Q: What surface does this minibinder cover on its target, the bacterial biofilm regulation protein kinase SiaB?

Target sequence: MPPQDLLALRNQFERHNILLAFNGLFSATLIEEIGLALRKHLEALSATPTEVTDVFTIYIEMTQNIRHYATSKNLSDSQASGTITISREQDHYIINAGNVVDIADGEVLLQRIHHLAGLDKTGLKALWKTQMRQPRQAGASSGAGLGLIDMARKASRPLAASFNRLDDRSGFFSLQVVL

Starting binder sequence: MKKYKISFAEYPFPEKGKVMLYFLLEALNKDGDILYHELFILLENPSKKQVSYFKKEMKKIMLKVGNYHLNQ

Structure prediction before any mutation:
Amino acid sequence: MPPQDLLALRNQFERHNILLAFNGLFSATLIEEIGLALRKHLEALSATPTEVTDVFTIYIEMTQNIRHYATSKNLSDSQASGTITISREQDHYIINAGNVVDIADGEVLLQRIHHLAGLDKTGLKALWKTQMRQPRQAGASSGAGLGLIDMARKASRPLAASFNRLDDRSGFFSLQVVL
Amino acid sequence: MKKYKISFAEYPFPEKGKVMLYFLLEALNKDGDILYHELFILLENPSKKQVSYFKKEMKKIMLKVGNYHLNQ
């Protein structure tokens, strides 16, 4: 996003209490460095150790999903682009992340998130146990399944996702986790 | 040859006790398009040491972003 009106951007970030946001490339090194800044920021805000651990866990999972998607499309680390925000609303930390994906992939991801959002804690635990015991299938993306289930189990609200078409081939997929 | 520019802004919210730190990196890709990389942190009641610490760490992150563009 070109910064055409920094005052408006400043006000939007304050209004939504966005603690940290990054838009750009997600290499393993950048994920680590941004993660360190995130931990230090949360500690300076007197977040509990559990809050720091939970936010960091979701941050890592979401940023790894962005990188794994890029790898699945044979893109390099220098092409693994995405957006992440960490915000706080009252008693909850909210983590939003997204990246550009092919339309078909976005539709599959959206359906997957909607399914998980419909399960209660018992259903999520059962699904987690079932996924852990399944034999690995050729061509299956089993890692993404377990990560989404883990995030859904940690969240205090059902996972939320959106998909906004950008052109005839791609759209922006977004995932929200409320802790 | 330098193919990126880094800009920094610090925005106080005195009535709220907050300070926003913002780094922007603008990079040219091989097609001549400008790519934007942005890093934001909103600090609450920060000391001068905290502002300095985060500014330094954020700049370090953005310089690493710049290095990826130089290596393309």
């Amino acid at each position: 996003m070109p910064p055409q009106d920094l005052l408006a951007l400043r006000n939007q970030f304050e209004r939504h209490n966005i603690l940290l946001a990054f838009n750009g490339l997600f290499s393993a090194t950048l994920i680590e460095e941004i993660g360190l800044a995130l931990r230090k920021h949360l500690e300076a805000l007197s977040a509990t150790p559990t809050e720091v651990t939970d936010v960091f866990t979701i941050y890592i999972e979401m940023t790894q999903n962005i990188r794994h998607y890029a790898t699945s499309k044979n893109l390099s680390d220098s092409q693994a682009s995405g957006t992440i925000t960490i915000s706080r609303e009252q008693d909850h930390y909210i983590i939003n992340a997204g990246n550009v994906v092919d339309i078909a992939d976005g539709e599959v991801l959206l359906q997957r998130i909607h399914h998980l959002a419909g399960l209660d804690k018992t259903g999520l635990k059962a699904l987690w146990k079932t996924q852990m015991r399944q034999p690995r299938q050729a061509g299956a993306s089993s890692g993404a399944g377990l990560g989404l289930i883990d995030m859904a189990r940690k969240a205090s609200r059902p996972l939320a996702a959106s998909f906004n078409r950008l052109d005839d081939r791609s759209g922006f997929f977004s995932l929200q986790v409320v802790l | 040859m330098k193919k990126y520019k880094i800009s920094f802004a610090e925005y106080p919210f005195p009535e709220k006790g907050k300070v926003m730190l913002y780094f922007l990196l603008e990079a040219l890709n091989k097609d001549g398009d400008i790519l934007y990389h942005e890093l934001f942190i909103l600090l609450e009641n920060p000391s001068k040491k905290q502002v300095s610490y985060f500014k330094k760490e954020m700049k370090k992150i953005m310089l690493k972003v710049g290095n990826y563009h130089l290596n393309q």

A: It covers an exposed strand edge and the helices on either side. The binder's third strand pairs with the backbone of target Leu19, Ala21 and Asn23. Its sheet meets the helix bearing target Arg10 and Phe13, while its own helix lies along target Leu30 to His41. All structures and effects described here are computed, not measured.

Q: The first candidate has Leu42Met and Glu57Leu. Leu42, on the pairing strand, touches target Ile18 and hydrogen-bonds to Leu19 and His41; helix residue Glu57 has no steady partner. What is the predicted effect on binding?

A: Improvement, and a large one. Met42 keeps those bonds and rests on target Phe13 and Glu14, while Leu57 covers target Ala37. Both probably bury more nonpolar surface, though their shares can't be separated. This becomes the working design.

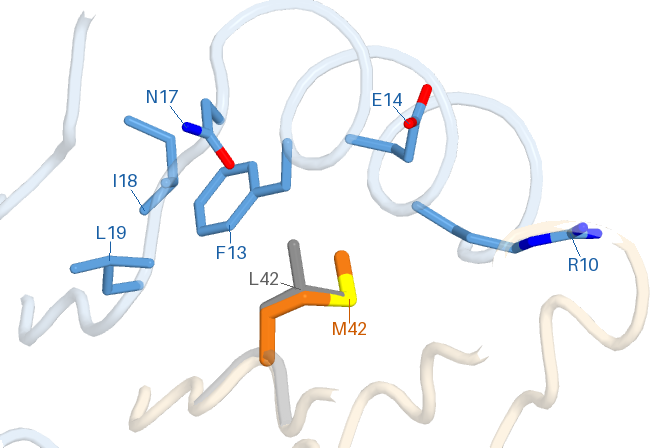
Leu42Met near target Phe13, Glu14 and Leu19, with the old side chain gray, the new one orange and target residues blue. The close-ups each come from a single predicted structure, whose polar contacts are dashed; the description keeps to bonds found in a majority of the models.

Q: Next are Ile41Leu and Tyr68His. Ile41 sits against target Leu20 and His41, and Tyr68, on the helix, against Leu25 and Asp77. Is affinity predicted to be lost or gained?

A: Lost, so both are dropped. Leu41 keeps the same neighbors, while His68 shifts to target Ser78. Uncovering Leu25 may be the cost, or the strand may miss isoleucine's beta branch.

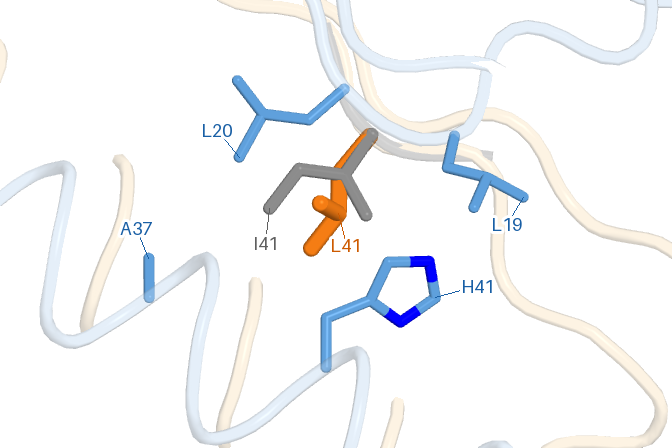
Ile41Leu beside target Leu20 and His41.

Q: Leu24, on the second strand, touches target Pro3, and Tyr68 still meets Leu25 and Asp77. With Leu24Asn and Tyr68Leu, is modelled binding tightened or loosened?

A: Seemingly neither, and the working design stays. Asn24 only grazes target Met1, while Leu68 lies on Leu25 and Leu30. Leucine may be an adequate substitute over this nonpolar patch.

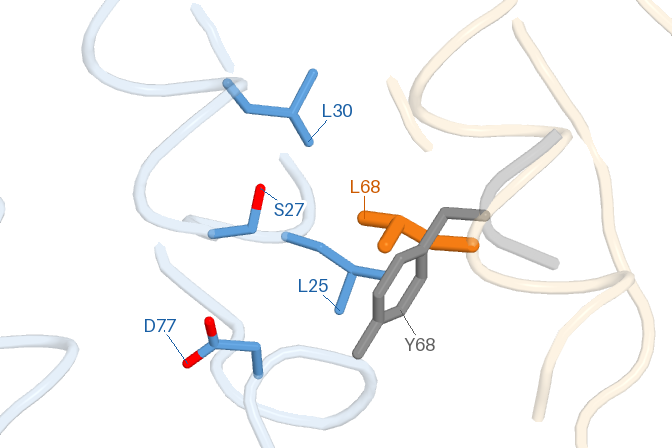
Tyr68Leu near target Leu25, Leu30 and Asp77.

Q: Do Ala9Phe and Glu44Met make a weaker predicted binder? Ala9, on the first strand, has no regular contact, and Glu44 leans on target Leu45.

A: Yes, much weaker, and neither is kept. No reliable bound arrangement emerges, so there are no contacts to explain it. A large ring replacing alanine might disturb the binder's own structure.

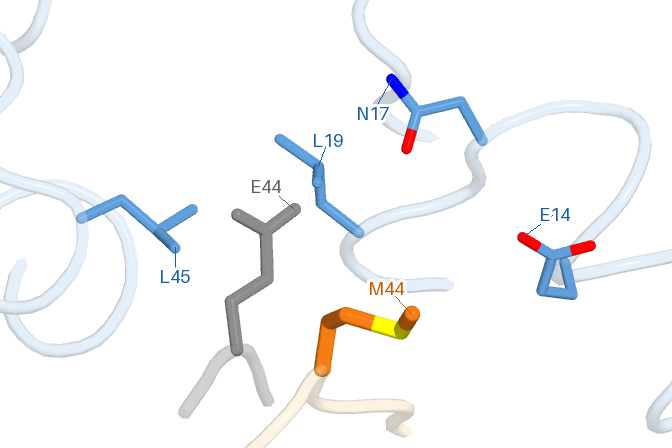
Glu44Met near target Leu45, with the variant laid onto the earlier design's pose.

Q: Phe8 has no steady target contact. His37, on the pairing strand, lies on target Gly24 and Leu25 and bonds to the latter's backbone. Phe8Tyr with His37Tyr: good or bad for binding?

A: Good; predicted affinity rises, and both join the working design. Tyr37 gives up that bond but spans target Asn23 to Leu25, and binder Tyr36 gains a backbone bond to Asn23. Tyr8 still has no partner, so the broader ring at 37 is the likelier, unproven cause.

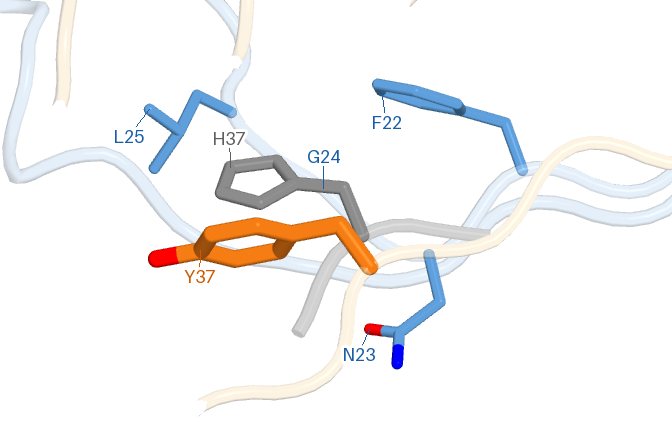
His37Tyr against target Asn23, Gly24 and Leu25.

Q: Now Phe40Leu and Gln72Arg. Phe40, midway along the paired stretch, contacts target Phe13 and Ala21; Gln72, at the chain's end, touches Ser78. How would you sum up the predicted effect?

A: Decline, a steep one, so both are discarded. The binder can't be placed with confidence. Leucine may underfill the space beside target Phe13, though the arginine could contribute.

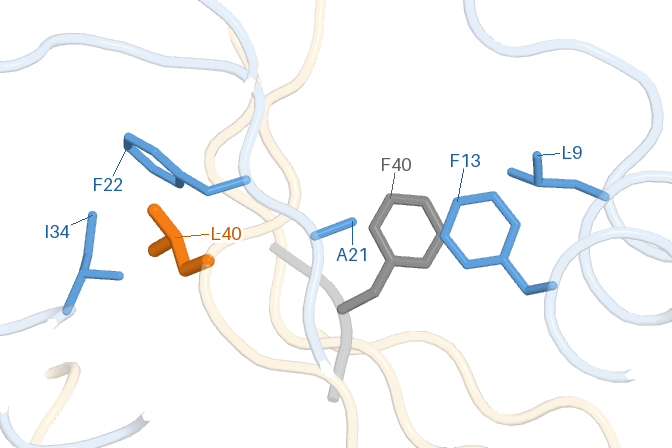
Phe40Leu near target Leu9, Phe13 and Ala21, with the variant overlaid on the earlier pose.

Q: Met42 rests on target Phe13 and Glu14, and helix residue Tyr53 on Lys40. Do Met42Arg and Tyr53Trp lose or gain predicted affinity?

A: They lose a great deal and are set aside. Yet Arg42 forms a salt bridge with target Glu14 and a hydrogen bond to Asn17, and Trp53 reaches Leu36 as well as Lys40. Binder Lys16 loses its own bridge to Glu14, so arginine may merely replace one ion pair while sacrificing the packing on Phe13.

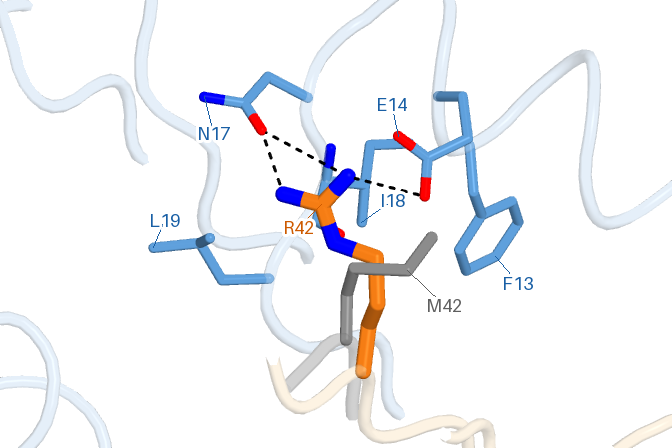
Met42Arg near target Phe13, Glu14 and Asn17.

Q: Ile41 contacts target Leu20 and His41, and Ile61, on the helix, contacts target Glu33 and Ile34. Do Ile41Gln and Ile61Asp tighten or loosen binding?

A: They loosen it sharply in the prediction, leaving no trustworthy complex, and aren't kept. Both put polar groups against nonpolar surface, and aspartate would probably be repelled by target Glu33.

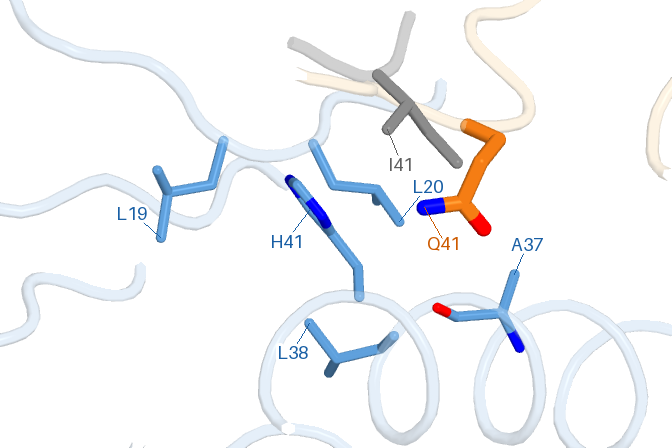
Ile41Gln near target Leu20 and His41, with the variant overlaid on the earlier pose.

Q: Leu43, on the pairing strand, just brushes target His41, and Tyr53 lies on Lys40. Is the candidate with Leu43Tyr and Tyr53Gly expected to bind more weakly?

A: Yes, so the working design stands. Tyr43 settles against target His41, but Gly53 loses Lys40, and binder Lys18 loses its salt bridge to Glu14. Glycine may also destabilize the helix.

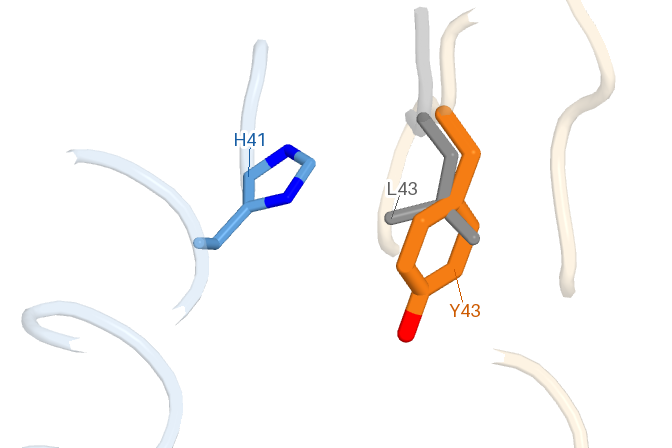
Leu43Tyr beside target His41.

Q: Tyr22, on the second strand, touches target Leu6, and Ile41 still meets Leu20 and His41. Are Tyr22His and Ile41Val helpful or harmful?

A: Neither, really. Predicted binding holds steady, and they aren't adopted. His22 lets go of Leu6, suggesting that contact is dispensable. Val41 keeps both partners and, like isoleucine, is nonpolar and beta-branched, which suits a strand.

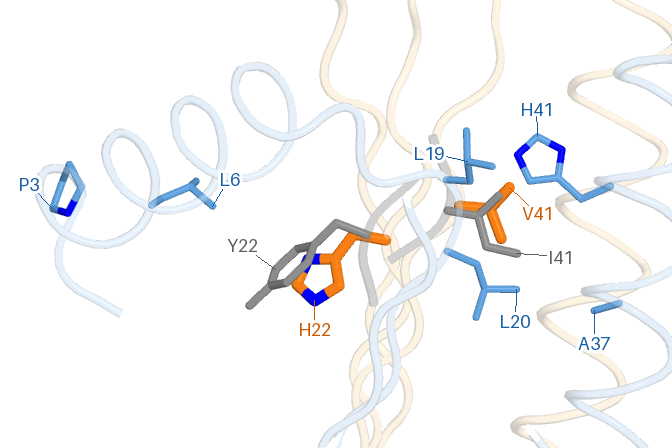
Ile41Val and Tyr22His, with target Leu6, Leu20 and His41.

Q: Consider Glu38Asp and Phe40Tyr. Glu38 pairs with the backbone of target Asn23, while Phe40 pairs with Ala21 and touches Phe13. What change in binding is predicted?

A: Essentially none, so the working design is unchanged. Both backbone pairings survive, and Tyr40 also reaches target Ile18 and Leu20. The retained six-membered ring presumably does the same job.

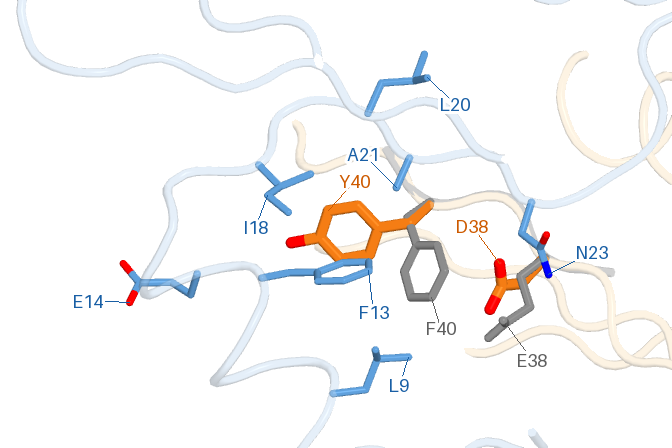
Phe40Tyr and Glu38Asp near target Phe13, Ala21 and Asn23.

Q: Met20, on the second strand, lies on target Arg10. Tyr68 now hydrogen-bonds to Ser27 and touches Leu30 and Ser78. Does computed affinity fall or rise with Met20Arg and Tyr68Phe?

A: It falls a long way, with no dependable pose, and both are dropped. Arg20 would put a positive charge beside target Arg10. Phe68 can't bond to Ser27, but the earlier Leu68 managed without a hydroxyl, making repulsion the stronger suspect.

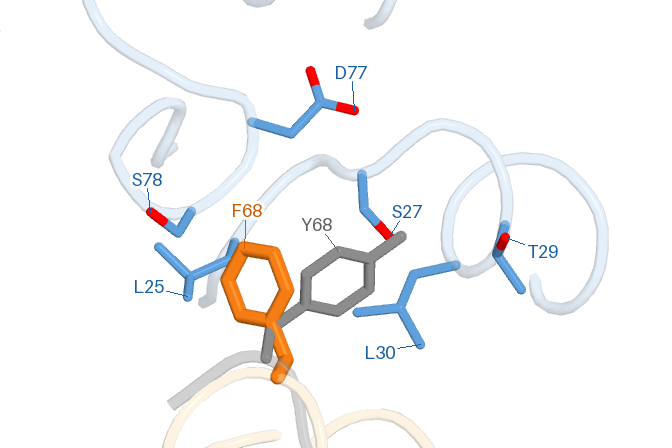
Tyr68Phe near target Ser27, Leu30 and Ser78.

Q: Neither binder Asp33, on the third strand, nor His69, on the helix, has a steady target contact. With Asp33Glu and His69Tyr, is predicted binding tighter or looser?

A: Tighter, and both enter the working design. Binder Glu33 hydrogen-bonds to target Ser78, despite nearing the like-charged Asp77, while Tyr69 skims Leu25. Binder Asn29 and Leu35 also engage Asp77, and Tyr37 reaches Phe22. This wider grip may outweigh the contacts lost at target Pro3, Leu6 and Glu14.

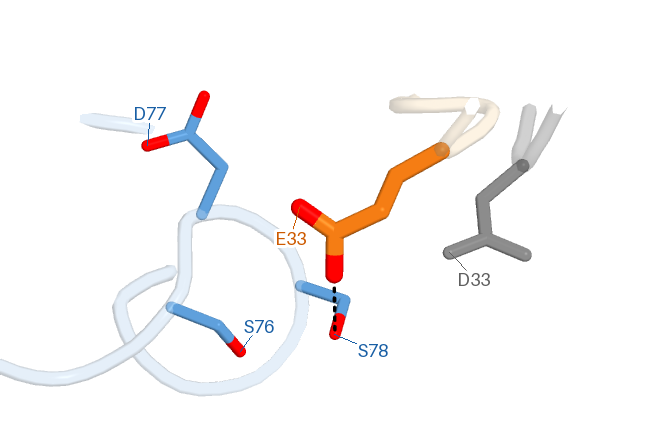
Asp33Glu near target Asp77 and Ser78, with the old binder laid onto the new pose.

Q: Binder Glu33 bonds to target Ser78, and Phe40 contacts Leu9, Phe13 and Ala21. Do Glu33Asp and Phe40Trp weaken predicted binding?

A: They do, and neither is kept. Trp40 retains the same partners, but Asp33 loses Ser78, and the Asn29 and Leu35 contacts with Asp77 vanish. That fits a benefit from glutamate's longer reach, although tryptophan's bulk could also hurt.

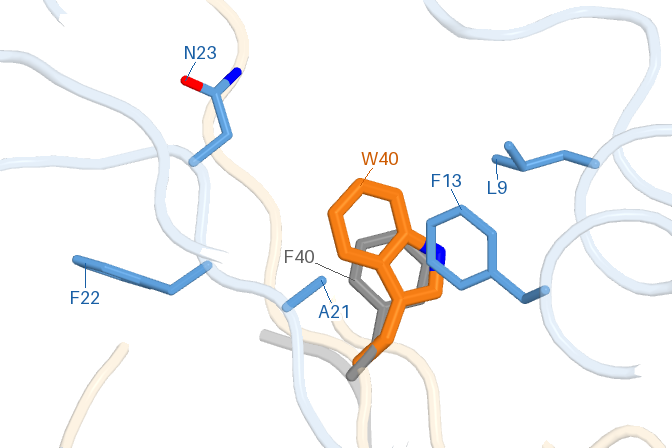
Phe40Trp among target Leu9, Phe13 and Ala21.

Q: Leu39, on the pairing strand, rests on target Leu20 and Phe22, and Ile61 on target Glu33 and Ile34. Are Leu39Val and Ile61Trp good or bad for binding?

A: Bad; predicted binding drops heavily, and no credible complex forms. Valine may fall short of its partners, or tryptophan may crowd the target helix. Both are discarded.

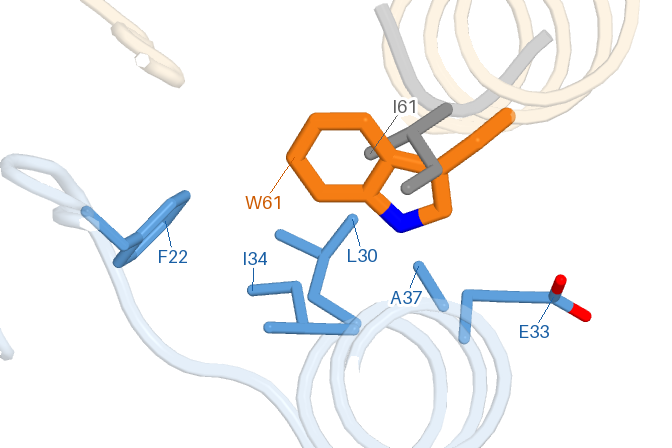
Ile61Trp near target Glu33 and Ile34, with the variant overlaid on the earlier pose.

Q: Which design comes out best overall?

A: The one carrying Phe8Tyr, Asp33Glu, His37Tyr, Leu42Met, Glu57Leu and His69Tyr. It has a confidently modelled interface and is predicted to bind far better than the start.

Final sequence: MKKYKISYAEYPFPEKGKVMLYFLLEALNKDGEILYYELFIMLENPSKKQVSYFKKLMKKIMLKVGNYYLNQ

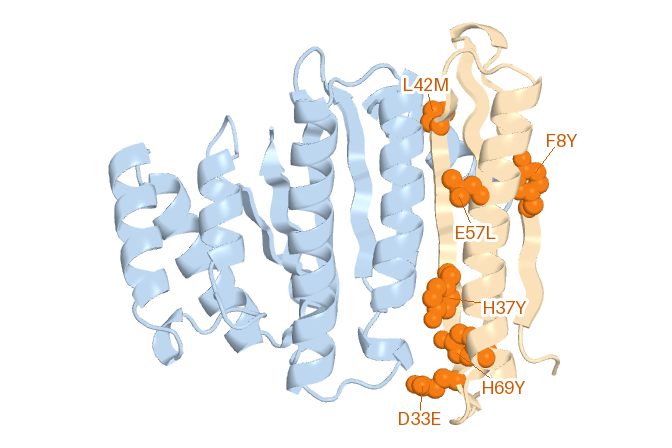
The whole final complex, with the target pale blue, the binder pale orange and side chains that differ from the start as orange spheres.

Q: What does this target want from a binder?

A: The predictions favor a strand whose positions 38, 40 and 42 pair with target Asn23, Ala21 and Leu19, flanked by well-fitted nonpolar side chains. That means tyrosine at 37, leucine at 39, phenylalanine or tyrosine at 40, isoleucine or valine at 41, and methionine at 42. On the binder's helix, they favor Leu57 over target Ala37, Ile61 against Ile34, and tyrosine or leucine at 68 near Leu30. At the rim, binder Glu33 reaching target Ser78 appears useful.

They disfavor arginine at 20 or 42, polar replacements at 41 and 61, glycine at 53, and much greater bulk at 9 or 61. Because swaps come in pairs, each preference is an inference, and added contacts alone don't guarantee better predicted binding.